# A nanobody against a STAS/SEC14 domain-containing protein

The target is a STAS/SEC14 domain-containing protein from Cytophagales.

Target sequence: MKNDKSEFMEVVFHKTSKTLELIWLEKTLRLSDRLFRQELKKQTQWVKEHHPTNILIDATQFVFPIAPPTQTWINDQIHCAFTKAGIGKIGILKSIEFISQLSIEQTIEANTQPGLKLKIFEARQTAFDWLMA

Starting nanobody, numbered sequentially along the chain: QVQLQESGGGLVEAGGSLRLSCLGSGLFSRILVMGWFRQAPGKEREFVASIPLSGDITNYADSVKGRFTISRDNAKNTVYLQMSSLKPEDTAVYYCAGELSKTDDVWGQGTQVTVSS

Computed backbone of the complex, before any changes:
């Protein structure tokens, strides 16, 4: 359904690998913290719709520094929801913007969901190989 | 643009073997994961096997483990499904699928496999 799209992300579900591919767009320059949290809530709805076991986040064009309170919120609300929905692995393609990438790394380091593995990659094929492992 | 075409289906006796092929046209090297699915009459399409482009980590449905083997020849733009010890329950239309980055999955049109008792 076309309403699976957002202004800030594209989504593709891959049936063979059971991977939900989430692609951040250049418009992330226009994000606020409120809009960013809304986008992450959309991700949880797409997970409920498609029932993936894996997520690939293409953050290569993601330009938004995630503040520490939002990093905590992600762990408590978003990663928790993913774990409850059966997500085991999240691969993340590295952002080209240093501050945004550092904030992604901090968010990953803050994860407390023991059944959820998160890993950063530079190459899409390497990420898919890891997701399929 | 990638297109997939299955071949090798047919009628075979129970206990027999068949080899299915999935030929890719276009940019086959852009396909990150290849898979086989099957659909029996009146049932939903179900996963059979998968293989990634650059790895050899294969996955199989429990119902086919030990009997089916997926393999890939990138030089020929082809994925194979070697089916052995076939059972009447394996009767279905077999589809190959390809996963590309940022694009909906690509599917072949299917090839019929019929296993007689």
């Amino acid at each position: 359904m076309k309403n699976d799209k957002s202004e800030f992300m594209e989504v593709v579900f891959h049936k063979t690998s059971k991977t939900l591919e989430l692609i951040w767009l250049e418009k992330t320059l226009r994000l606020s913290d409120r809009l960013f949290r809304q986008e992450l809530k959309k991700q949880t709805q797409w997970v409920k719709e498609h029932h993936p076991t894996n997520i690939l986040i293409d953050a290569t064009q993601f330009v938004f520094p995630i503040a520490p309170p939002t990093q905590t919120w992600i762990n408590d609300q978003i990663h928790c929801a993913f774990t409850k929905a059966g997500i085991g692995k999240i691969g993340i393609l590295k952002s080209i913007e240093f501050i945004s990438q550092l904030s992604i790394e901090q968010t990953i380091e803050a994860n407390t969901q023991p059944g959820l593995k998160l890993k950063i990659f530079e190459a899409r094929q390497t990420a898919f190989d890891w997701l399929m492992a | 643009q990638v297109q997939l075409q299955e071949s090798g289906g047919g009628l075979v006796e129970a206990g027999g073997s068949l080899r299915l092929s999935c030929l890719g046209s276009g940019l086959f090297s852009r396909i990150l994961v290849m898979g086989w699915f099957r659909q029996a009459p009146g049932k939903e399409r179900e996963f059979v096997a998968s293989i990634p482009l650059s790895g050899d980590i294969t996955n199989y449905a429990d119902s086919v483990k030990g009997r089916f083997t997926i393999s890939r020849d990138n030089a020929k733009n082809t994925v194979y499904l070697q089916m052995s010890s076939l059972k009447p329950e394996d009767t279905a239309v077999y589809y190959c699928a390809g996963e590309l980055s940022k694009t909906d999955d690509v599917w072949g049109q299917g090839t019929q496999v019929t296993v007689s008792s």

Nothing here was measured: all structures and effects on binding are a model's predictions.

## CDR2 and the flanking loops

The first variant is L53G+S54G+K102R. In CDR2, L53 rests on target Q125 and S54 hydrogen-bonds to target D129, while K102 in CDR3 forms a salt bridge with target D58. It ranks about level with the start, which remains the baseline. The glycines only graze the target, but arginine keeps the bridge, suggesting that the two CDR2 side chains are dispensable and either positive residue can serve at 102.

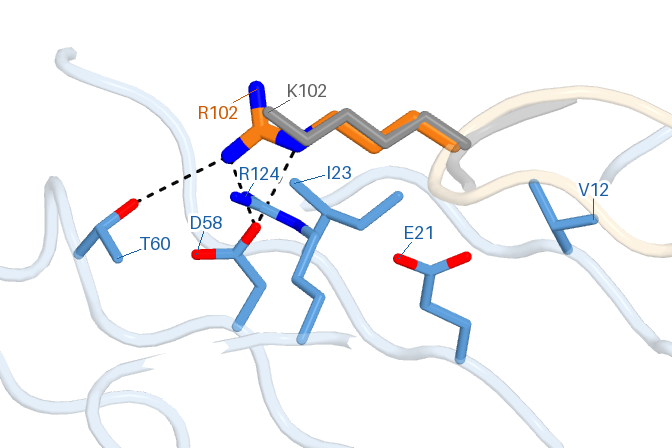
K102R near target E21, I23, D58 and R124, with the old side chain gray, the new one orange and target residues blue. The close-ups each come from a single predicted structure, whose polar contacts are dashed; the text goes by what most predictions agree on, which may be fewer bonds.

L32N+S54K+N59F changes S54, the CDR1 leucine lying against target R124, Q125 and F128, and N59, which brushes target M132. The variant is far less likely to bind, by the model, which finds no convincing placement. A polar asparagine may be a poor substitute against the aromatic ring.

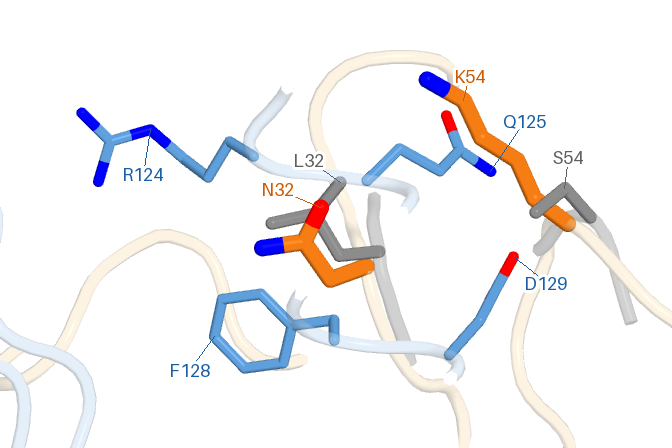
L32N and S54K, overlaid on the baseline pose, with target R124, Q125, F128 and D129.

S54M+L100G+D104F replaces the serine bonded to target D129 and two CDR3 residues that skim target H14 and E21 (L100) and V12 (D104). It ranks far lower, with no dependable pose. Glycine could loosen CDR3, though the swaps cannot be separated.

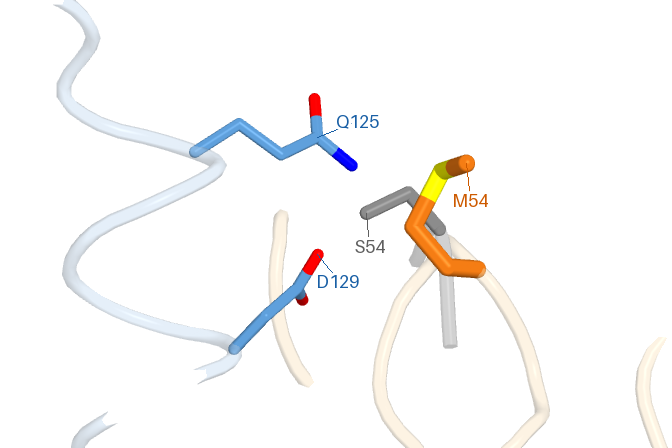
S54M, overlaid on the baseline pose, beside target Q125 and D129.

In I57L+N59D+T103Y, the old I57 sits on target A133, N59 is near target M132, and T103 grazes target V12 and H14. This is predicted to destabilize the complex greatly. The docking becomes uncertain, and such modest original contacts do not explain why.

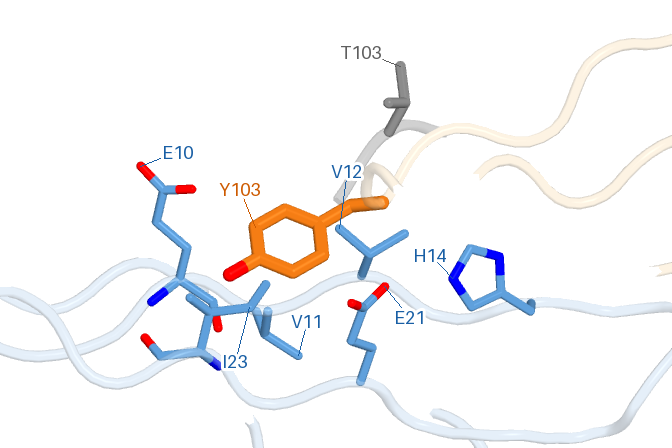
T103Y, overlaid on the baseline pose, near target V12, H14, E21 and I23.

## CDR3 along the target's strands and loop

Besides S54 and the peripheral T103, S54R+E99D+T103K alters E99, which lies against target H14 and hydrogen-bonds to the loop at target T16 and S17. The variant is expected to reduce affinity. D99 keeps the loop bonds and adds one to the target T16 side chain. R54, however, leans on target Q125 without bonding to D129, and L53 loses its packing. The cost may therefore lie in CDR2 or in the added positive charge.

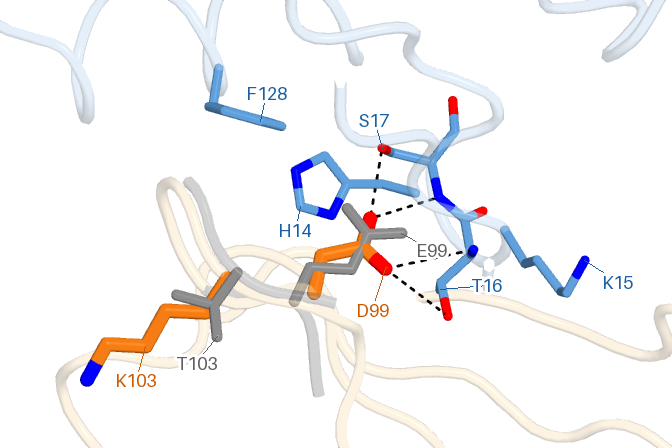
E99D and T103K, with target H14, K15, T16 and S17.

L53Q+E99N+K102H changes the leucine on target Q125, the loop-binding glutamate, and the lysine that pairs with target D58 and lies along target I23. It ranks much lower and has no settled pose. Asparagine lacks the acid's charge, and histidine is short and mostly neutral, so both CDR3 anchors plausibly suffer.

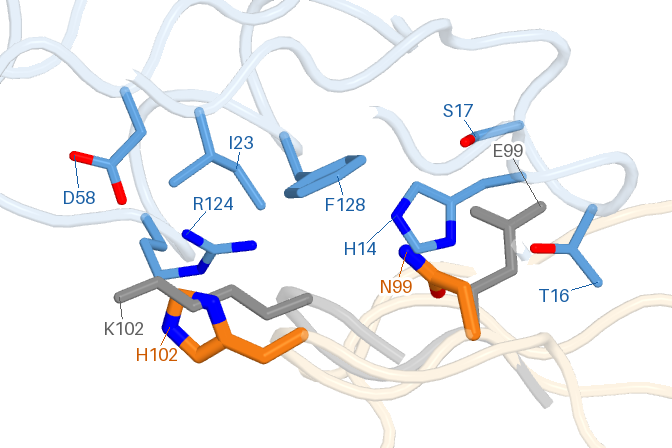
K102H and E99N, with target H14, T16, S17, I23, D58 and R124.

Next comes G35Y+L100P+S101Y. G35 in CDR1 just reaches target T16, L100 makes glancing contacts, and S101 hydrogen-bonds to target E21 and R124. Predicted binding weakens sharply, leaving no trustworthy arrangement. Two large rings may crowd the interface, and proline may distort CDR3.

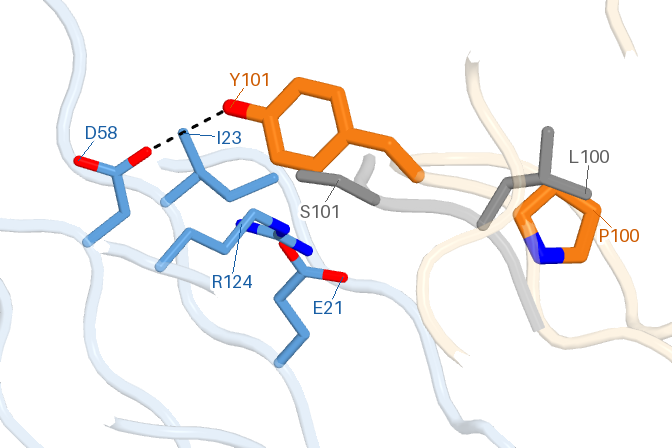
S101Y and L100P, with target E21, I23, D58 and R124.

G55R+L100P+K102Q takes in G55, which has no consistent target contact, along with L100 and the salt-bridging K102. The model finds it much less likely to bind and cannot place it reliably. Glutamine cannot supply a charge for target D58, although the recurring proline is also a suspect.

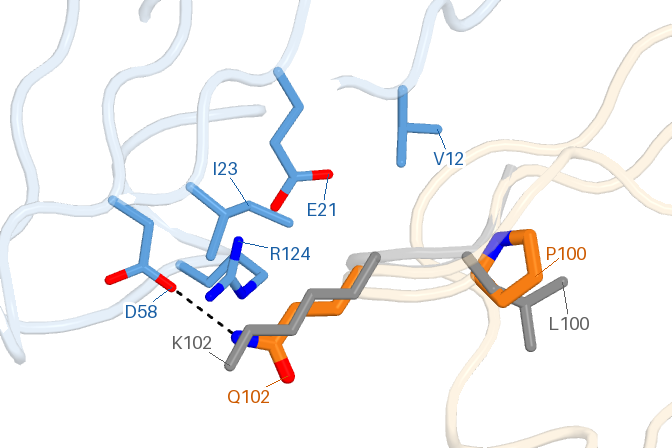
K102Q and L100P, with target V12, E21, I23, D58 and R124.

S54Q+I57V+D105N alters the contacts with target D129 and A133, plus D105, which hydrogen-bonds to target H14 and the backbone of target K15. A large drop in affinity is expected, and the pose is unresolved. Asparagine turns one accepting oxygen into a donor group, which may not suit these partners.

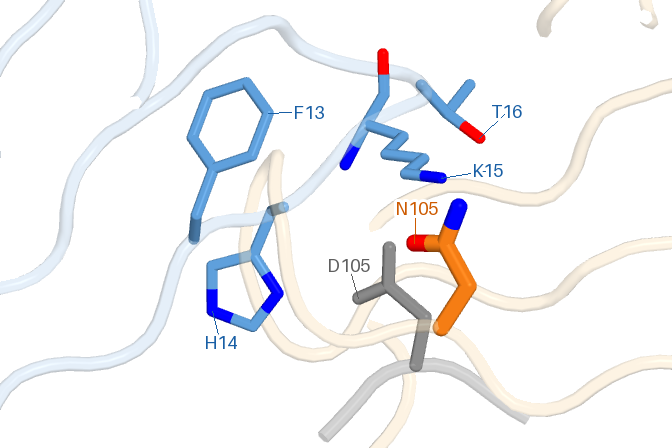
D105N, overlaid on the baseline pose, beside target F13, H14, K15 and T16.

## The target helix and the rim of CDR3

With L53D+N59R+L100F, the leucine on target Q125 goes, as do light contacts with target M132, H14 and E21. The variant ranks far below the baseline, without a credible docking. An aspartate near target D129 could be repelled, but the cause is unclear.

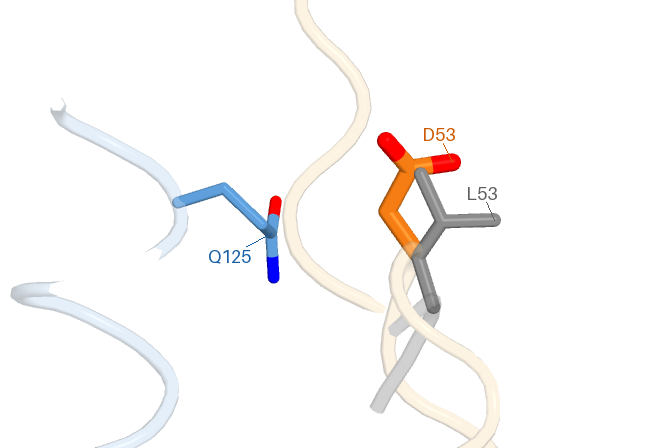
L53D beside target Q125.

I57K+N59Q+D104L replaces the residues near target A133, M132 and V12, respectively. It is predicted to weaken binding severely, and no clear pose emerges. Lysine may fit poorly against the nonpolar side chains at the helix's end.

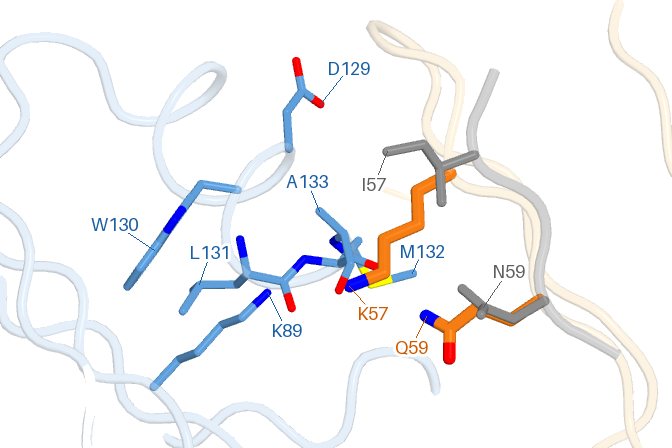
I57K and N59Q, overlaid on the baseline pose, near target D129, M132 and A133.

P52T+E99D+D104E changes P52 in CDR2, which hardly reaches target D129, the loop-binding E99, and D104 at the edge of target V12. It is predicted to stabilize the complex greatly and becomes the baseline. T52 hydrogen-bonds to target D129 and packs against it and M132, which I57 now also contacts. D99 again bonds to target T16 and S17, E104 stays peripheral, and S101 loses its bond to target E21. Threonine's hydroxyl and methyl suit this mixed surface and offer a likely explanation, though no variant isolates that swap.

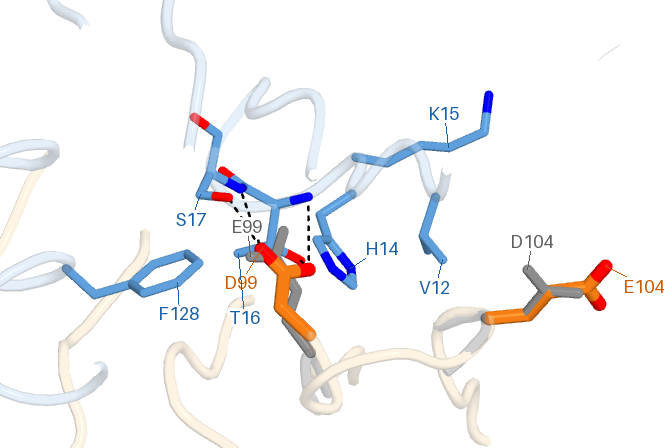
E99D and D104E, with target V12, H14, K15, T16 and S17.

I57V+D99N+K102V trims the isoleucine now covering target D129, M132 and A133, and removes the charges facing the target's T16 loop and D58. It ranks far lower, with no reliable placement. As with L53Q+E99N+K102H, losing both charges is a plausible cause.

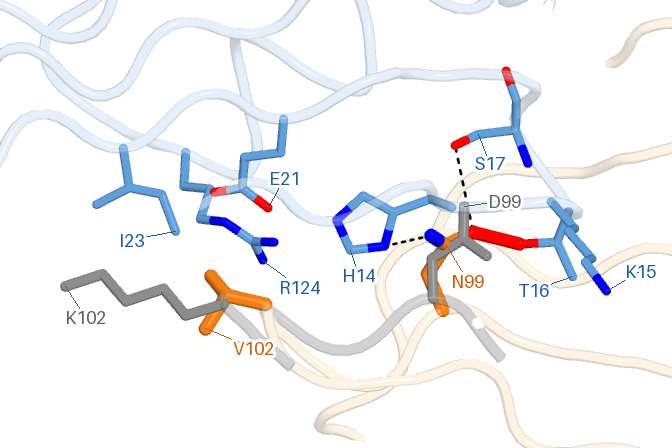
K102V and D99N, with target H14, T16, S17, E21, I23 and R124.

In L32H+T52I+N59Y, L32 starts against target R124, Q125 and F128, T52 bonds to target D129, and N59 now bonds to the backbone of target M132. By the model, binding becomes much less likely and the orientation uncertain. Isoleucine has no hydroxyl to offer, and the two rings may fit the helix badly.

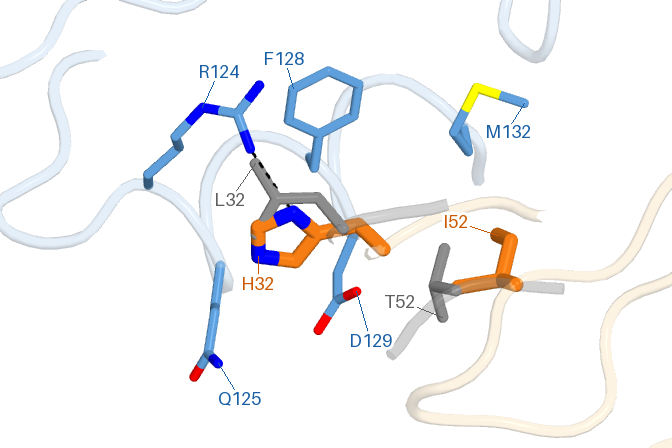
L32H and T52I, with target R124, Q125, F128, D129 and M132.

## Loop backbones at the interface

I31V+S54G+T103E involves I31 in CDR1, which has no lasting contact, S54 on target D129, and T103 near target V12 and H14. This variant is expected to enhance affinity and is carried forward. The new residues touch only lightly, but the backbones of L32 and G55 gain hydrogen bonds to target Q125 and D129, respectively. V33 loses packing on target M132, and L53 on Q125. Small shifts in the loops may be seating the main chain better against the helix.

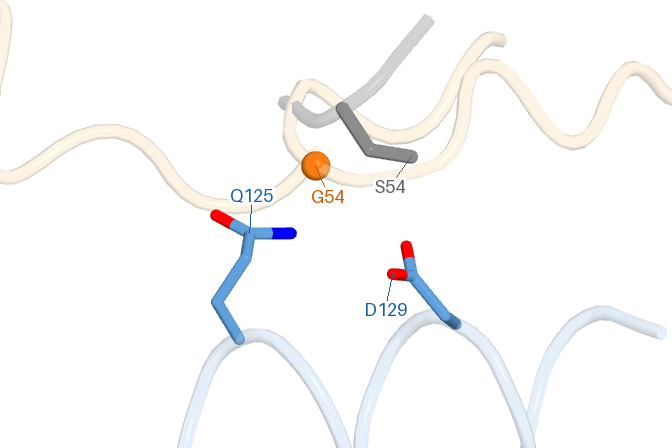
S54G beside target Q125 and D129.

L53G+G55E+S101P changes L53, now scarcely touching target Q125, G55, whose backbone bonds to target D129, and S101, bonded to target R124. It ranks higher and takes over as the baseline. E55 keeps the backbone bond and packs on target D129 despite their like charges, while P101 rests on target R124. The backbones of G54 and L100 gain bonds to target D129 and H14, respectively. Glycine may let CDR2 settle while proline steadies CDR3.

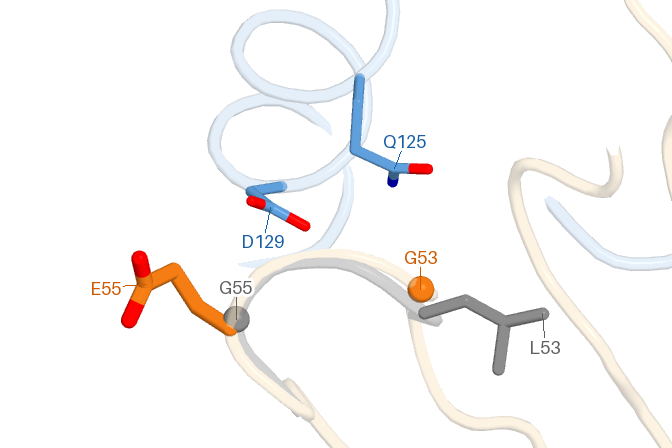
G55E and L53G beside target Q125 and D129.

V33A+L100Y+E104P alters the CDR1 valine against target T16 and F128, the leucine whose backbone bonds to target H14, and E104, which skims target M1, N3 and V12. Binding is predicted to weaken greatly, so the baseline stands. A33 no longer packs on target T16, Y100 lacks the H14 bond, and G54 loses its bond to target D129. The loss probably reflects looser seating across all three loops.

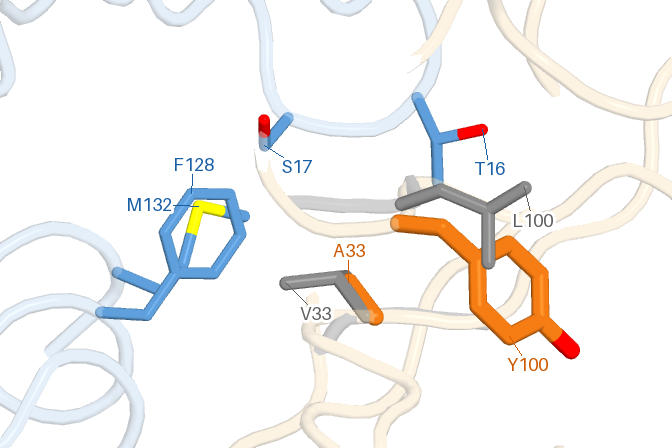
V33A and L100Y, with target T16, S17, F128 and M132.

## What the target wants

The best design carries I31V+P52T+L53G+S54G+G55E+E99D+S101P+T103E+D104E. It ranks far above the start, with a confidently modelled interface.

Final sequence: QVQLQESGGGLVEAGGSLRLSCLGSGLFSRVLVMGWFRQAPGKEREFVASITGGEDITNYADSVKGRFTISRDNAKNTVYLQMSSLKPEDTAVYYCAGDLPKEEDVWGQGTQVTVSS

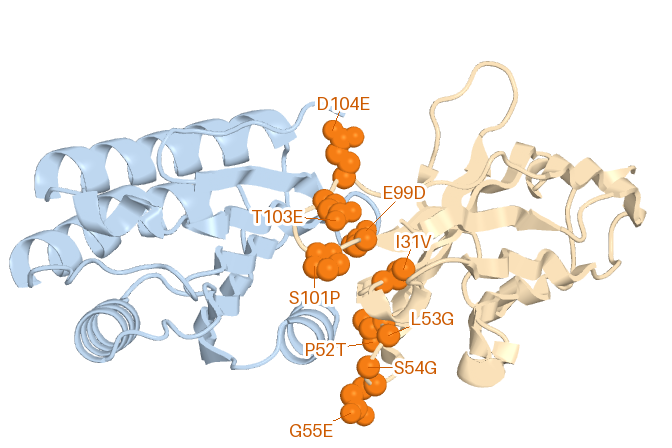
The final complex, with the target pale blue, the nanobody pale orange and side chains that differ from the start as orange spheres.

Along the target helix, the predictions favor aliphatic nanobody side chains: L32 and V33 on target F128, and I57 on target M132 and A133. They also favor hydrogen-bond donors, with T52 and the backbones of G54 and E55 meeting target D129, and N59 meeting the backbone of target M132.

In CDR3, they favor acids at 99 and 105 for the target's H14–S17 segment, and a long positive side chain at 102 for target D58. Proline fits at 101 and glutamates at 103 and 104, while framework F37 and W107 cover target K15.

The changes to avoid are long side chains at 54, loss of charge at 99, 102 or 105, and replacement of L32, I57, N59 or L100. Each appears only in lower-ranking variants, but always with other swaps, so the individual effects remain inferences.